The starting design is a nanobody set against a bacterial VapC family toxin, from a type II toxin-antitoxin system.

Target sequence: MSVCLDAFALLAWLQNEPGAELVEDALERAAREDIFHCFLSVINLGEVYYRLLRLRGSDEADGFWEEARKGILPVTLITPTPTRVRQAARLKANYPIAYADAFAVQLAQERQVPLLTGDPELKVLEQAKVLALAWLTPY

Starting nanobody: QLQLVESGGGLVQPGGSLRLSCEASGFVFTIFSMGWYRQAPGKQRELVAYISPDGSTKYADSVKGRFTISRDNAKNTVYLQMNSLRPEDTAIYYCAKRRGFLLLGELAYWGKGTPVTVSS

All structures and binding effects here are computed, and however plausible, none has been measured. Numbering is sequential along each chain, with no antibody scheme.

The binder's three loops meet a largely helical, acidic surface. In CDR1, Val28, Ile31 and Phe32 gather around target Glu28. In CDR2, Pro53 and Asp54 lie against target Glu67, and Lys58 pairs with target Glu60. In CDR3, Lys97 and Arg99 form salt bridges with target Glu24, while Phe101 and Leu102 cover target Leu14, Glu60 and Phe64. Each round mutates the running best, initially this design.

Round 1 tries Thr30Gln, Phe32Thr and Lys97Gly, and predicted binding is reduced. No reliable pose emerges, so the new contacts are unknown. Removing both the ring and the positive charge that meet target Glu24 is a plausible cause.

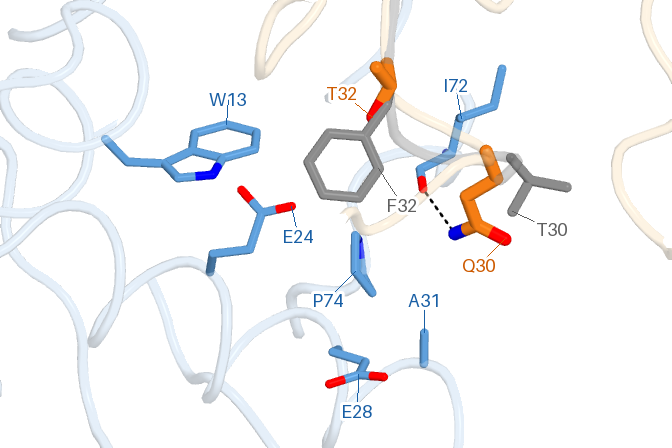
Thr30Gln and Phe32Thr with target Glu24, Glu28 and Ile72, showing old side chains in gray, new ones in orange and target residues in blue. The close-ups each come from a single predicted structure, whose polar contacts are dashed; the text follows the consensus of the predictions, so the two can differ.

Round 2, with Phe32His, Arg99Glu and Leu107Asn, is inferior to the start by the score. Arg99 had hydrogen-bonded to target Asn16 and paired with target Glu24, which a glutamate would be expected to repel. The new pose is too uncertain to confirm this.

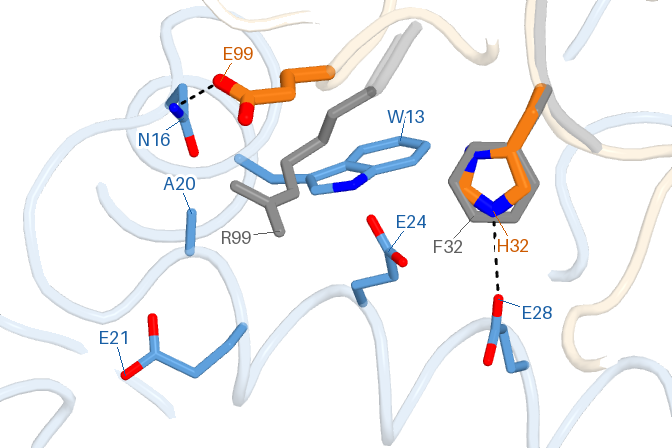
Arg99Glu and Phe32His with target Asn16, Glu24 and Glu28.

In round 3, Thr30Arg alone is computed to be favorable and is carried forward. Threonine only grazed target Ile72, whereas the longer arginine donates a hydrogen bond to the backbone of target Ala31. That added anchor probably explains the gain, although binder Phe101 also picks up target Gln15.

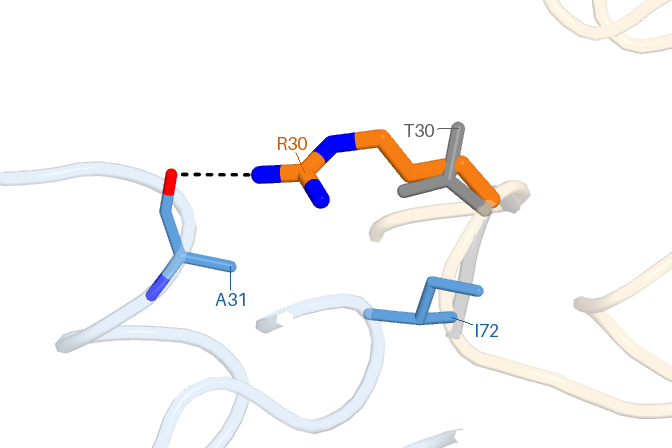
Thr30Arg with target Ala31 and Ile72.

Round 4 combines Asp54Gly, Leu103Gln and Leu107Asn. Predicted binding is improved, and all three stay. Asp54 had placed a negative charge beside target Glu67; glycine removes it and bonds to that glutamate through its backbone. Binder Ser52 now also hydrogen-bonds to target Glu67, and binder Tyr50 to target Glu60. Position 103 lets go of target Arg56 and Asn107 makes no lasting contact, so CDR2 is the likelier source of the gain, though no mutation is isolated.

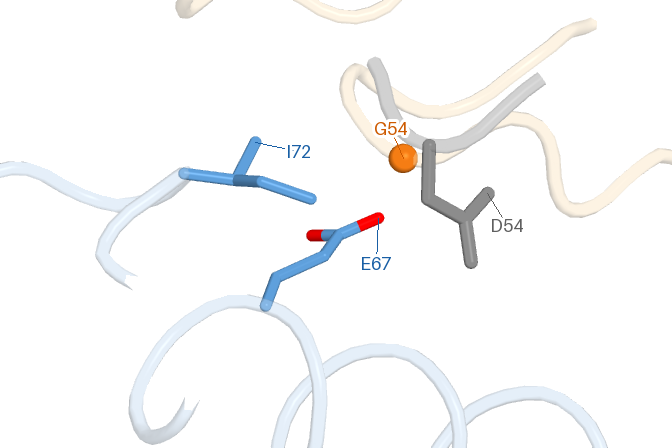
Asp54Gly with target Glu67 and Ile72.

Round 5 brings Arg99Asp, Phe101Met and Leu102Ile, a set computed to be unfavorable. Asp99 loses the salt bridge to target Glu24 and most of the arginine's packing. Met101 keeps the backbone bond to target Leu14 but misses target Leu52, and Ile102 shifts from target Gln15 and Asn16 to Arg56. Charge reversal and loss of the ring may both contribute.

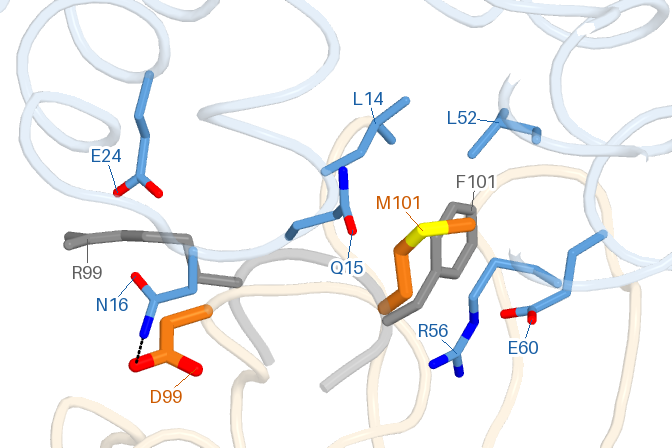
Phe101Met and Arg99Asp with target Leu14, Asn16, Glu24 and Leu52.

With Tyr50Val, Gly54Asp and Leu102Val in round 6, predicted binding is essentially unchanged, and the running best stands. CDR2 loses its hydrogen bonds to target Glu60 and Glu67. New contacts may compensate: Val102 rests on target Arg56 and Glu60, and the binder's Gln103 backbone bonds to that arginine. Asp54 now lies against target Ile72, suggesting that the cost of an acid here depends on where it settles.

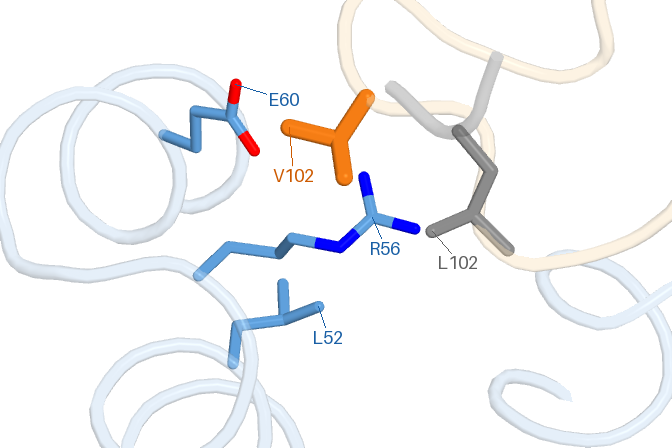
Leu102Val with target Leu52, Arg56 and Glu60, the old binder laid onto the new pose.

Round 7 introduces Phe32Tyr, Tyr50Gln and Ser52Lys, and the result is inferior by the score. Tyr32 adds hydrogen bonds to target Glu24 and Glu28, and Lys52 forms a salt bridge with target Glu60. However, binder positions 50 and 52 give up their hydrogen bonds to target Glu60 and Glu67. New polar contacts must pay for displacing water, and these may not make up for the old ones.

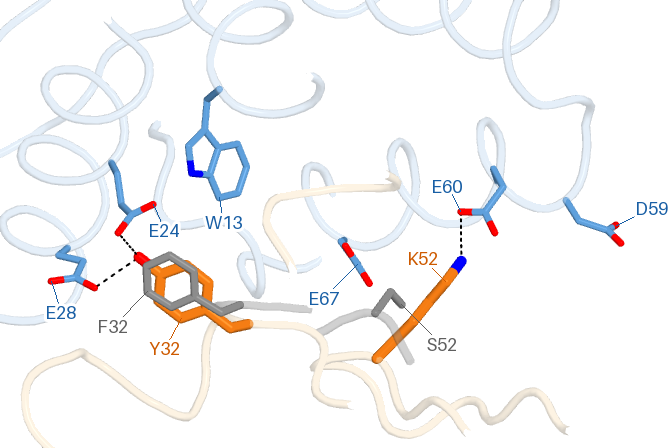
Phe32Tyr and Ser52Lys with target Glu24, Glu28, Glu60 and Glu67.

Val28Ile, Pro53Lys and Ser56Gly follow in round 8, where predicted binding is reduced. Lys53 gains a salt bridge to target Glu67, but Ile28 loses valine's contact with target Arg32, and binder Tyr50 no longer bonds to target Glu60. Gly56, replacing a serine that skimmed target Gly63, may also loosen the loop.

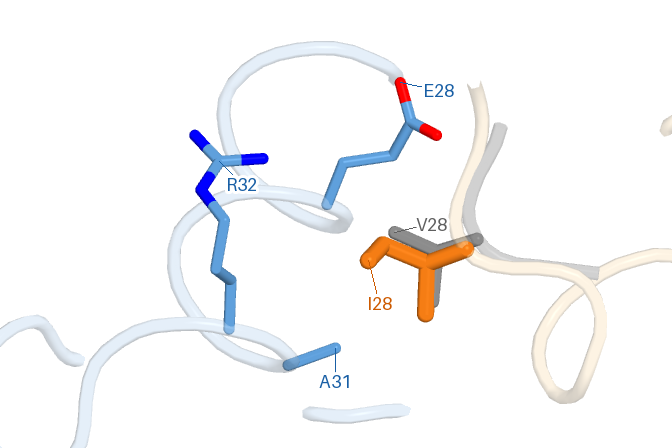
Val28Ile with target Glu28, Ala31 and Arg32.

Round 9 makes Ser33Val, Arg99Lys and Phe101Tyr. The design is superior by the score and becomes the running best. The ring at 101 stays on target Leu14 but moves from target Leu52, Arg56 and Glu60 to Phe64, and its new hydroxyl bonds to target Glu67. Binder Leu102 adds a backbone bond to target Leu14. These gains plausibly outweigh the salt bridge lost at 99, where lysine touches only target Asn16. Val33 has no stable contact.

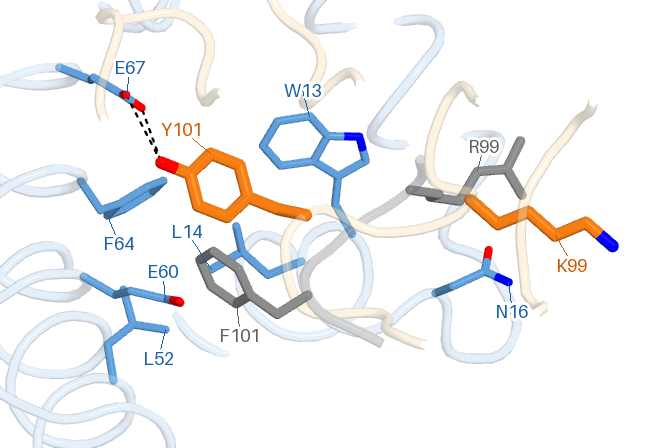
Phe101Tyr and Arg99Lys with target Leu14, Asn16, Phe64 and Glu67.

In round 10, Phe32Leu, Gly100Ala and Leu104Met are together computed to be unfavorable. Phe32 had lain across target Trp13, Glu24 and Glu28, and leucine holds none of them. CDR1 also loses its hydrogen bonds to target Glu28 and Ala31, with binder Arg30 turning to target Gly71, which suggests that the ring helps seat the loop. Ala100 gains packing against target Asn16, while Met104 remains peripheral.

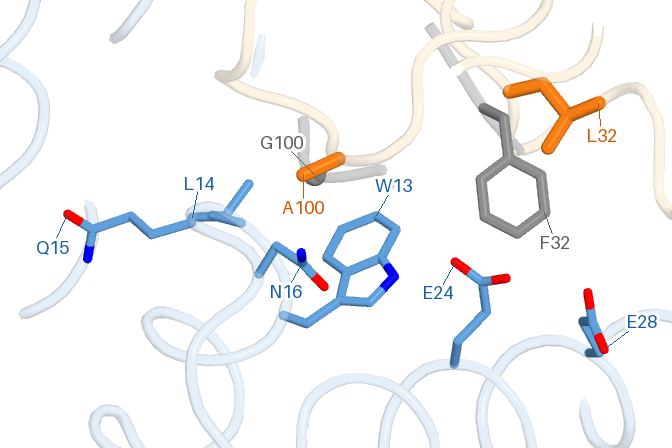
Gly100Ala and Phe32Leu with target Trp13, Asn16, Glu24 and Glu28.

Round 11 tries Ser52Thr, Pro53Leu and Leu104Thr; predicted binding is improved, and the three are kept. Thr52 preserves the hydrogen bond to target Glu67. Where proline touched only that glutamate, Leu53 extends onto target Ile72 and Leu73. Covering this hydrophobic patch is a reasonable explanation, since Thr104 merely brushes target Gln15, but the mutations are not tested apart.

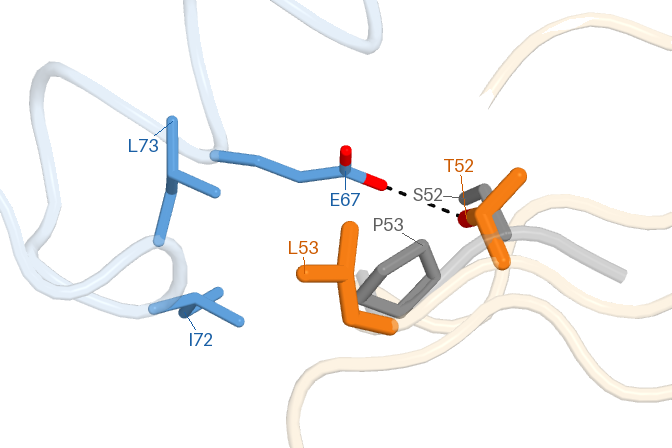
Pro53Leu and Ser52Thr with target Glu67, Ile72 and Leu73.

Phe32Ser, Leu53Pro and Leu102Ile make round 12 inferior by the score. Ser32 loses the ring's contacts with target Glu24 and Glu28, and Pro53 retains only target Leu73. Ile102 keeps its backbone bond but trades packing on target Leu14 for Gln15. The smaller side chains at 32 and 53 seem the likelier cost.

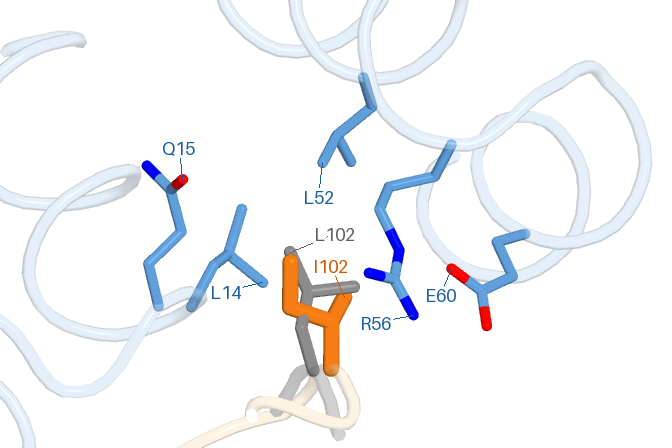
Leu102Ile with target Leu14, Gln15, Leu52 and Arg56.

Round 13 combines Val28Tyr, Arg30Tyr and Thr104Gln, and predicted binding is sharply reduced. The CDR1 hydrogen bonds to target Glu28 and Ala31 disappear, and binder Ile31 and Phe32 come off that glutamate, as though the bulky rings displace the loop. Gln104 hardly engages, while binder Arg98 ends up near the like charge of target Arg56.

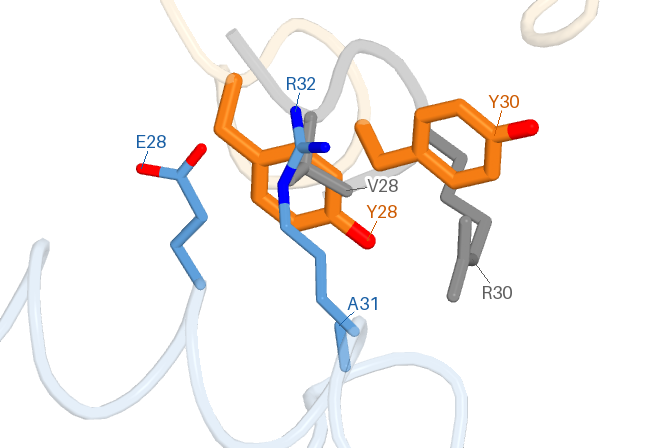
Val28Tyr and Arg30Tyr with target Glu28, Ala31 and Arg32.

Round 14, with Lys97Arg, Lys99Thr and Tyr101Trp, is computed to be strongly unfavorable. Arg97 still pairs with target Glu24, and Thr99 still meets target Asn16. Trp101 keeps tyrosine's hydrogen bonds but exchanges packing on target Trp13 and Glu67 for Glu60. Binder Ile31 leaves target Ala31, and binder Gln103 loses its bond to target Arg56. These modest changes do not explain so large a drop.

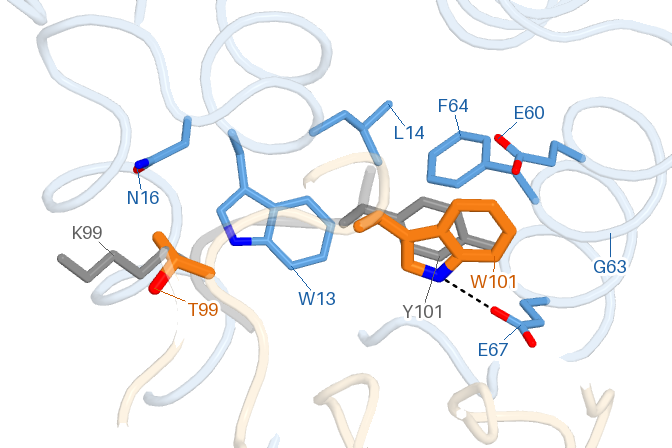
Tyr101Trp and Lys99Thr with target Trp13, Asn16, Glu60 and Glu67.

Round 15 tests Leu102Ile alone. Predicted binding is about the same, so leucine stays. The backbone bond to target Leu14 survives as the side chain moves from target Leu14 and Leu52 to Gln15, and binder Gln103 releases target Arg56 at no evident cost. This tolerance points to the other two mutations as the trouble in round 12.

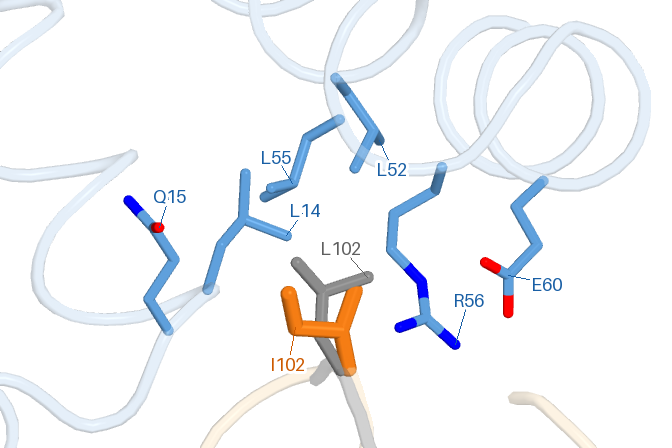
Leu102Ile with target Leu14, Gln15, Leu52, Leu55 and Arg56.

In round 16, Val28Arg, Thr52Tyr and Gln103Glu give a design far inferior by the score. Arg28 loses the backbone bond to target Glu28 and brings a positive charge beside target Arg32. Tyr52 leaves target Glu67 for Glu60, which loses its bond to binder Tyr50. Glu103 moves from target Arg56 to Asn16, and binder Arg98 again approaches that arginine. Repulsion and lost anchors probably add up.

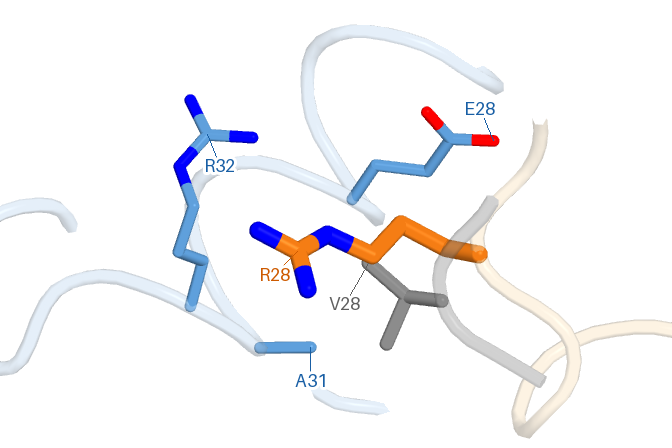
Val28Arg with target Glu28, Ala31 and Arg32.

The best design overall comes from round 11, with a confidently modelled interface and predicted binding greatly improved over the start. It carries Thr30Arg, Ser33Val, Ser52Thr, Pro53Leu, Asp54Gly, Arg99Lys, Phe101Tyr, Leu103Gln, Leu104Thr and Leu107Asn.

Final sequence: QLQLVESGGGLVQPGGSLRLSCEASGFVFRIFVMGWYRQAPGKQRELVAYITLGGSTKYADSVKGRFTISRDNAKNTVYLQMNSLRPEDTAIYYCAKRKGYLQTGENAYWGKGTPVTVSS

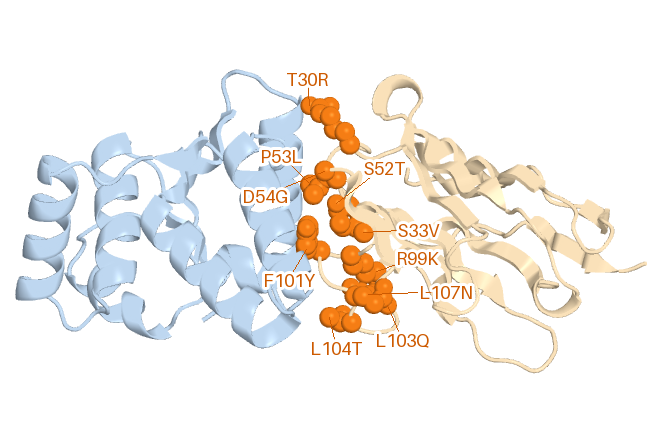
The whole final complex, with the target pale blue, the binder pale orange and side chains that differ from the start as orange spheres.

The predictions favor a CDR1 seated around target Glu28, with a compact Val28, Ile31 and Phe32 for packing, and Arg30 reaching the backbone of target Ala31. In CDR2 they favor Tyr50 bonded to target Glu60, a small hydroxyl at 52 and glycine at 54 bonded to target Glu67, and a hydrophobic Leu53 over target Ile72 and Leu73. In CDR3 they favor Lys97 opposite target Glu24, Tyr101 spanning target Leu14, Phe64 and Glu67, and leucine or isoleucine at 102, with the backbones of 101 and 102 bonded to target Leu14. They argue against larger residues at binder position 28, replacing Phe32, an acid at 99, and long or bulky side chains at 52, though each warning rests on mutations made in combination.